Side-chain substitutions in a minibinder against FrzA

The site considered here on FrzA, a protein from Myxococcus xanthus, poses a mixed chemical problem. Prolines and other nonpolar residues lie beside charged side chains and exposed backbone, much of it in loops. A binder has to cover the greasy parts without leaving the polar groups stripped of water and unpaired.

The target sequence is: MAPDRALAAQARPEQEFFCFRVGDLRLGVPSENVLEVLRAGLLTPLPRTPSFIMGVTGHRGEVLPVLDLLRFLSKGEARIGPRTRLFVGVTGSYVAGVVADTVLGLRRIPVADILPPPLGGDAAAEHLLGVVQASGNQEAINLLNFSKLLQTARQRAVAR

The starting design, a helical minibinder of 87 residues, is: GSKAFDEKLEKNISPEDLKELVDAMRTVAEANGDKKHLKMLEKAAKAGDVEEIDILLFDIVMAHLKSPEAKELVYTFLRIYEKIMAQ

Computed backbone of the complex, before any changes:
Amino acid sequence: MAPDRALAAQARPEQEFFCFRVGDLRLGVPSENVLEVLRAGLLTPLPRTPSFIMGVTGHRGEVLPVLDLLRFLSKGEARIGPRTRLFVGVTGSYVAGVVADTVLGLRRIPVADILPPPLGGDAAAEHLLGVVQASGNQEAINLLNFSKLLQTARQRAVAR
Amino acid sequence: GSKAFDEKLEKNISPEDLKELVDAMRTVAEANGDKKHLKMLEKAAKAGDVEEIDILLFDIVMAHLKSPEAKELVYTFLRIYEKIMAQ
Repeated sequence: MAPDRALAAQARPEQEFFCFRVGDLRLGVPSENVLEVLRAGLLTPLPRTPSFIMGVTGHRGEVLPVLDLLRFLSKGEARIGPRTRLFVGVTGSYVAGVVADTVLGLRRIPVADILPPPLGGDAAAEHLLGVVQASGNQEAINLLNFSKLLQTARQRAVAR
Repeated sequence: GSKAFDEKLEKNISPEDLKELVDAMRTVAEANGDKKHLKMLEKAAKAGDVEEIDILLFDIVMAHLKSPEAKELVYTFLRIYEKIMAQ
């Protein structure tokens, strides 16, 4: 029999996150929620939208709404500049672009290292799967429950 | 969009451009069987309620993101927007 410790170490569940920064926030979303990453192009702003909708752009023949996560989380406002990226986020049938100031890359994180969000946190904490503390040369990161976030954003957009 | 952005568009859209925008919005709603938004759109258009038409623009686009007609609606709006902002 293979040693149980070696099998257990290899079998320890990990989850892969797409990691990025927007404003002062270092964030991760489950990689299965990210279809692709694009350079931010020209957005068409639409009138009378919720503040967290920056505008729309075309993507693969469809209209892609673009979200400002800082406005959504009440943590400021995102900026679009020459190095800005969009990632195409997907959950179920919903698709949206999300602004990222910096793409930090993919990170595989053992589920055991994901801590619960801080108790008594602000409203943004409702949208966290958890937090990963700084370790070695890797900085702390807040992990988003992207499915819940996108569902909530949709509900707020139609509830106007 | 900002309040200033909304107001500049709504103050400066010509009747001809507004009709074109409403026609493009109607096309999206009809193509997708969206009877609710179609009814709201016709009411707003009859009343000349540009603010409500702008609200419906966003709502119709969001409801029909995969529709080719919604992409054409966005292009129609973009052309009108660029004309107004060049003033």

All structures and outcomes here are computed rather than measured, with each substitution judged by how a structure prediction model scores the interface. Every round modifies the running best, which at first is the starting design.

Round 1. G1Y, at the binder's N-terminus, gives a poorer predicted binder. The glycine backbone hydrogen-bonds to target T49, whereas the tyrosine lies against target P45 and gives up that bond. Farther away, the backbone of binder M62 loses a hydrogen bond to target R154. The large ring may draw the terminus away from its polar partner. The starting design remains the running best.

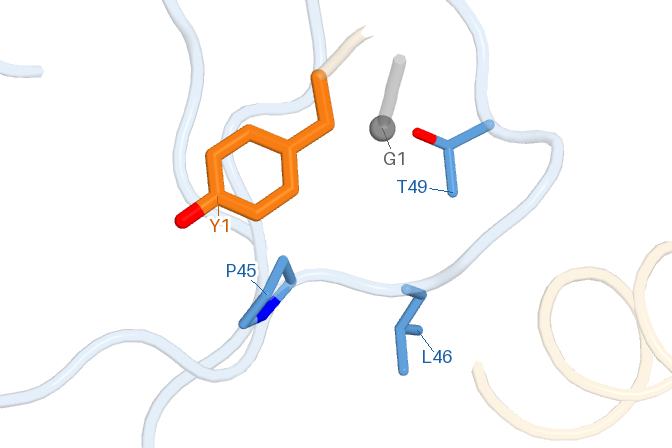
G1Y near target P45, L46 and T49, with the old side chain in gray, the new one in orange and target residues in blue. Throughout, dashed lines are the polar contacts of just the one model drawn; only those that persist from model to model count as bonds in the text.

Round 2. With L65I, in the binder loop between helices 4 and 5, the modelled interface deteriorates sharply. The leucine rests on target V63 and P65 and forms a backbone-to-backbone hydrogen bond with that valine. The variant cannot be placed reliably on the target. Isoleucine branches right beside the main chain, which plausibly crowds this close backbone pairing, and leucine stays.

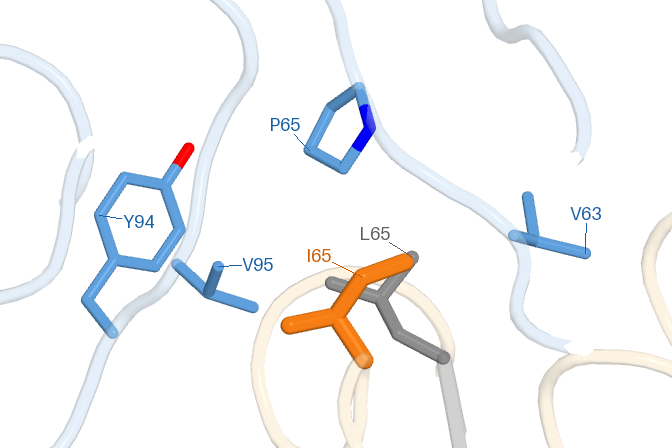
L65I with target V63, P65, Y94 and V95.

Round 3. E51K and I55T in helix 4, together with F77Q in helix 5, are far inferior by the score. In the running best, binder E51 forms a salt bridge with target R48, binder I55 leans on the same arginine, and binder F77 covers target T44, L46 and P47. The variant has no dependable binding pose. Charge reversal and the loss of nonpolar surface could both contribute, but their effects cannot be separated. None of the three is kept.

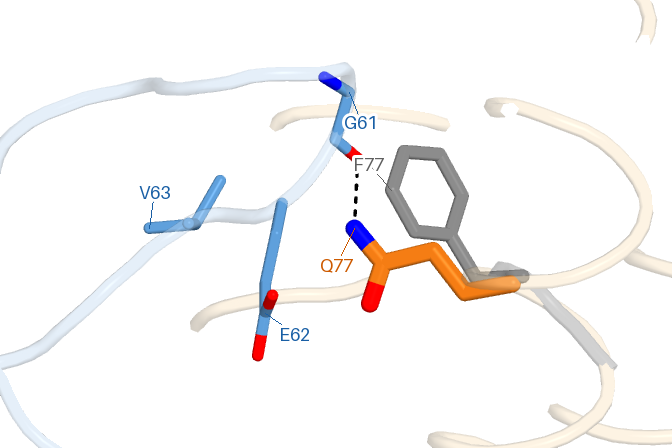
F77Q with target G61, E62 and V63, the earlier binder superposed on the new pose.

Round 4. Combining G1F at the terminus, E10A in helix 1 and V74N in helix 5 yields a much poorer predicted binder. Alanine cannot make the salt bridge from binder E10 to target R48, and asparagine puts a polar amide where binder V74 nestles among target T44, V56 and V63. The terminus also receives a bulky ring again. Any of these might explain why the model no longer settles on a placement, and all are discarded.

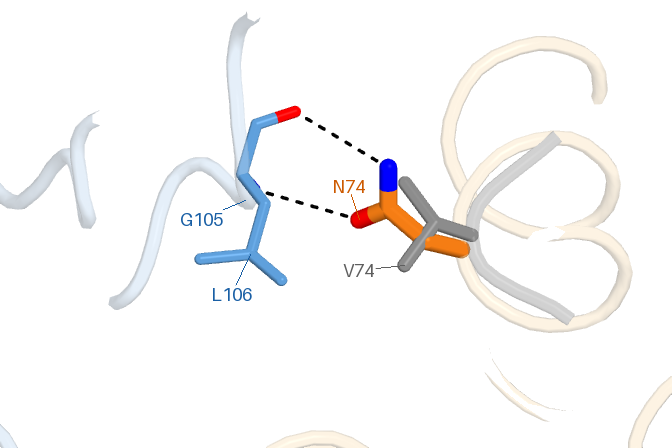
V74N with target G105 and L106, the earlier binder superposed on the new pose.

Round 5. With D54F, in helix 4, the modelled interface improves. Both side chains touch target P47 and R48, so the difference probably lies in the kind of contact. An aromatic face suits a proline ring and avoids the cost of partly burying a carboxylate. The hydrogen bond from binder M62 to target R154 disappears here too, so its loss alone is unlikely to explain round 1. D54F joins the running best.

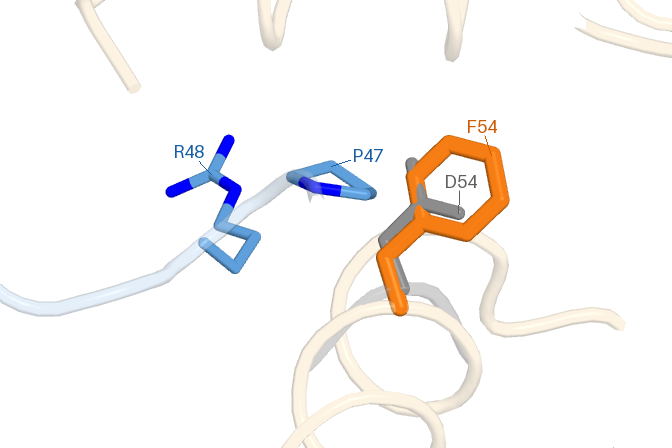
D54F with target P47 and R48.

Round 6. E10D, in helix 1, leaves the score about level. The shorter acid still forms a salt bridge with target R48. Elsewhere, binder M62 regains its bond to target R154 and binder V61 reaches target L46, while binder D6 and D59 lose their salt bridges to target R48 and R160, respectively. These shifts may offset one another. The running best keeps E10.

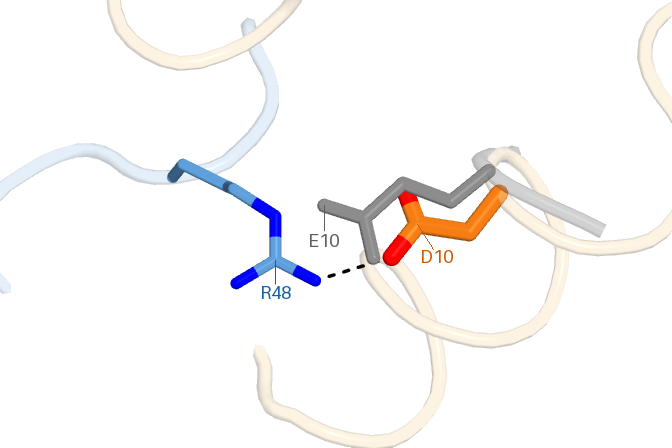
E10D with target R48.

Round 7. F58E, in helix 4, makes the design far inferior by the score. The phenylalanine spans a largely nonpolar patch formed by target T49, P50, I53 and A157, and also touches target R160. With glutamate, the binder's placement becomes uncertain. The likely cost is a charge removed from water, which the nearby arginine apparently cannot repay. F58 is retained.

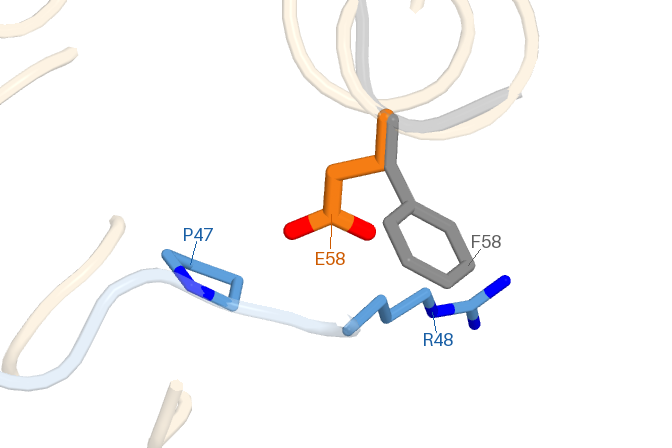
F58E with target P47 and R48, the earlier binder superposed on the new pose.

Round 8. When G1M at the terminus accompanies D6W and E10D in helix 1, the modelled interface deteriorates greatly. Binder D6 holds target R48 through both a salt bridge and a hydrogen bond to its backbone. Tryptophan makes neither and lies along target P45, L46 and P47, while the methionine also reaches target P45. Binder F5 loses its contacts with this same stretch, as though crowded out. Since E10D is neutral alone, suspicion falls on the two larger side chains, though neither is isolated. The set is dropped.

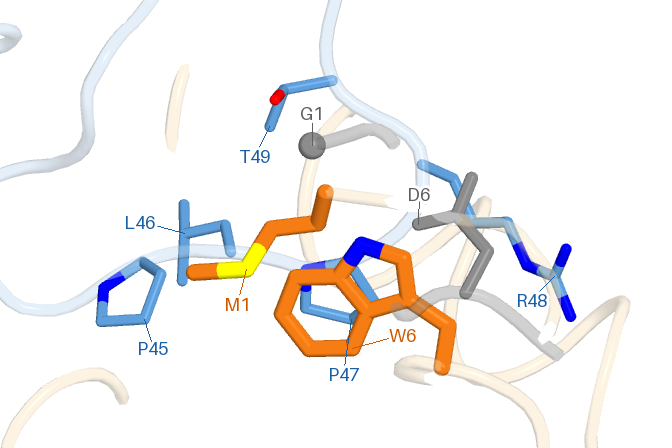
D6W and G1M with target P45, L46, P47, R48 and T49.

Round 9. F58D in helix 4, with V74F and F77A in helix 5, produces a far poorer predicted binder. No trustworthy pose emerges, so only the old contacts offer clues. Position 58 again brings an acid to the patch around target P50 and I53, position 74 may overfill the space by target V56 and V63, and position 77 loses the ring that covers target L46 and P47. The blame cannot be apportioned, and the running best stands.

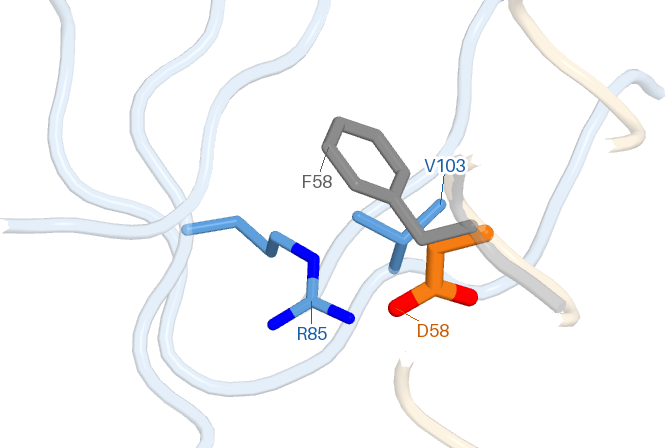
F58D with target R85 and V103, the earlier binder superposed on the new pose.

Round 10. K66H, in the loop before helix 5, scores about the same as the running best. Histidine keeps the lysine's contact with target E62 and adds a hydrogen bond to it. Binder E52 and I55 also engage target R160, and binder V61 meets target L46. The added contacts do not explain the flat result, and K66H is not carried forward.

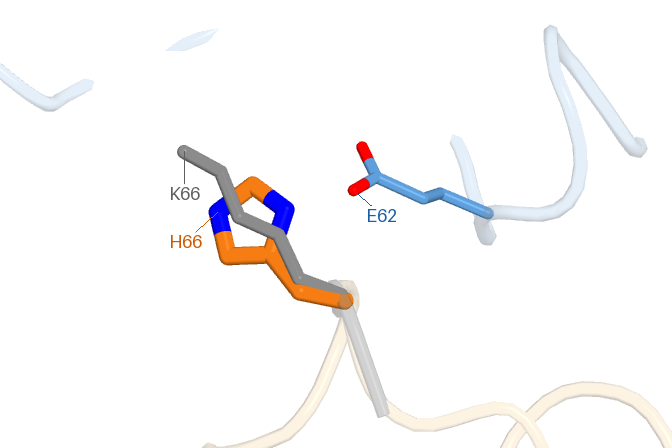
K66H with target E62.

Round 11. With K66N, at the same loop position, the modelled interface is essentially unchanged. Asparagine sits against target E62 as lysine does. Taken with the previous round, this suggests that a positive charge here adds little, despite the neighboring acid. Lysine stays.

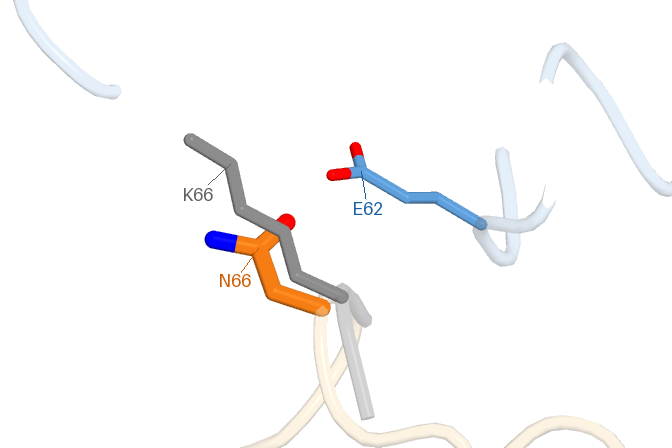
K66N with target E62.

Round 12. L65F, in that loop, is neither superior nor inferior by the score. Phenylalanine preserves the backbone hydrogen bond and the packing with target V63, while exchanging contact with target P65 for target E62. Binder F58 also shifts from target P50 and A157 toward target L46. Because a larger residue is tolerated, the trouble with isoleucine in round 2 looks like a matter of where the side chain branches. The running best keeps L65.

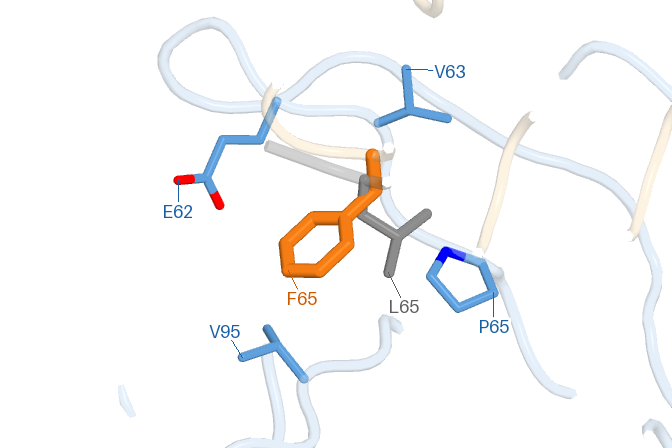
L65F with target E62, V63, P65 and V95.

Round 13. G1S at the terminus, with F54H and D59E in helix 4, gives a better predicted binder. Glycine only grazes the target in the running best, whereas serine touches target P47 and hydrogen-bonds to the backbone of target R48 and T49. Histidine keeps a flat ring against target P47 and R48. Glutamate preserves the salt bridge to target R160, which binder E52 now joins. The anchored terminus is an appealing explanation, but no variant isolates it. All three substitutions are carried forward.

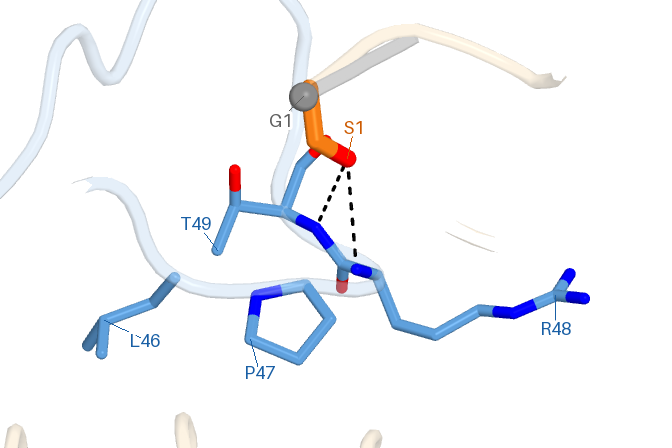
G1S with target L46, P47, R48 and T49.

Round 14. K71L, in helix 5, is slightly superior by the score. The lysine makes only glancing contact with target G61 and V63, and leucine settles against both, although binder F5 loses touch with target L46. A compact nonpolar side chain probably suits this uncharged surface better than a flexible, charged one. K71L enters the running best.

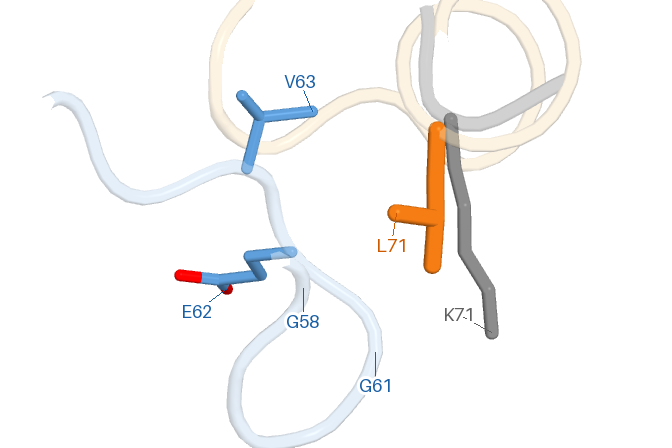
K71L with target G58, G61, E62 and V63.

Round 15. With F58Q, in helix 4, the modelled interface deteriorates slightly. Glutamine stays on target T49 but leaves target P50, I53 and A157 for target L46 and R48. New contacts from binder I55 to target R160 and from binder V61 to target L46 may soften the loss. Glutamine resembles glutamate in size, so charge seems the main problem in round 7, although the surrounding design has since changed. F58 stays.

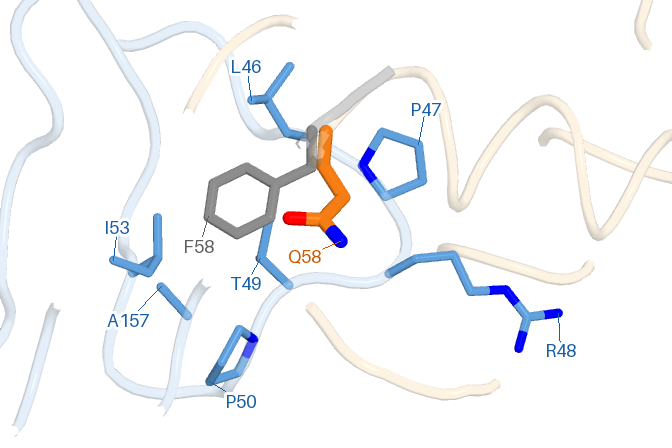
F58Q with target L46, R48, T49, P50, I53 and A157.

The best design overall comes from round 14. It carries G1S, D54H, D59E and K71L relative to the start, is far superior to it by the score, and has a confidently predicted interface.

Its sequence is: SSKAFDEKLEKNISPEDLKELVDAMRTVAEANGDKKHLKMLEKAAKAGDVEEIHILLFEIVMAHLKSPEALELVYTFLRIYEKIMAQ

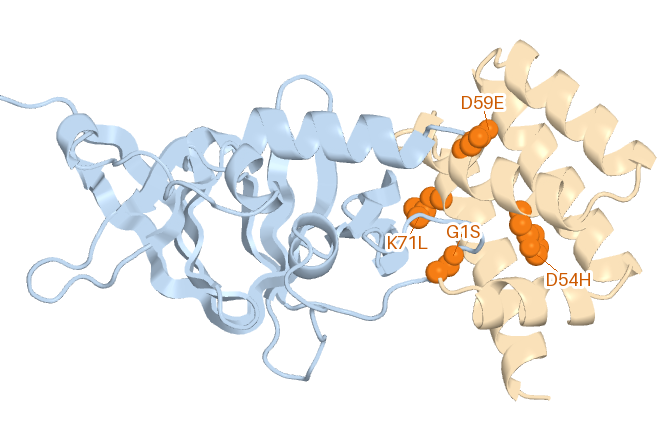
The final complex, with the target in pale blue, the binder in pale orange and side chains that differ from the start as orange spheres.

The predictions favor a binder that covers the target loop from T44 to P50 with rings and nonpolar side chains, supplied here by binder F5, L9, L57, F58, F77 and Y81. Binder position 58 does best with phenylalanine, loses a little with a neutral amide, and should avoid acids. At binder position 54, phenylalanine is preferred to aspartate, and histidine serves in the best combination. Around this core, binder acids at 6, 10 and 51 pair with target R48, and those at 52 and 59 with target R160, though no substitution tests the removal of one of these charges alone. The N-terminus fares best with a small residue able to hydrogen-bond, and every variant with a bulky one there scores lower.

At the target strand around V63, the predictions favor a backbone pairing from binder position 65, with leucine or phenylalanine rather than isoleucine. Leucine at binder 71 helps modestly, while binder 66 accepts several polar residues. Binder V74 and F77 are best left in place, with the caution that they are replaced only alongside other substitutions.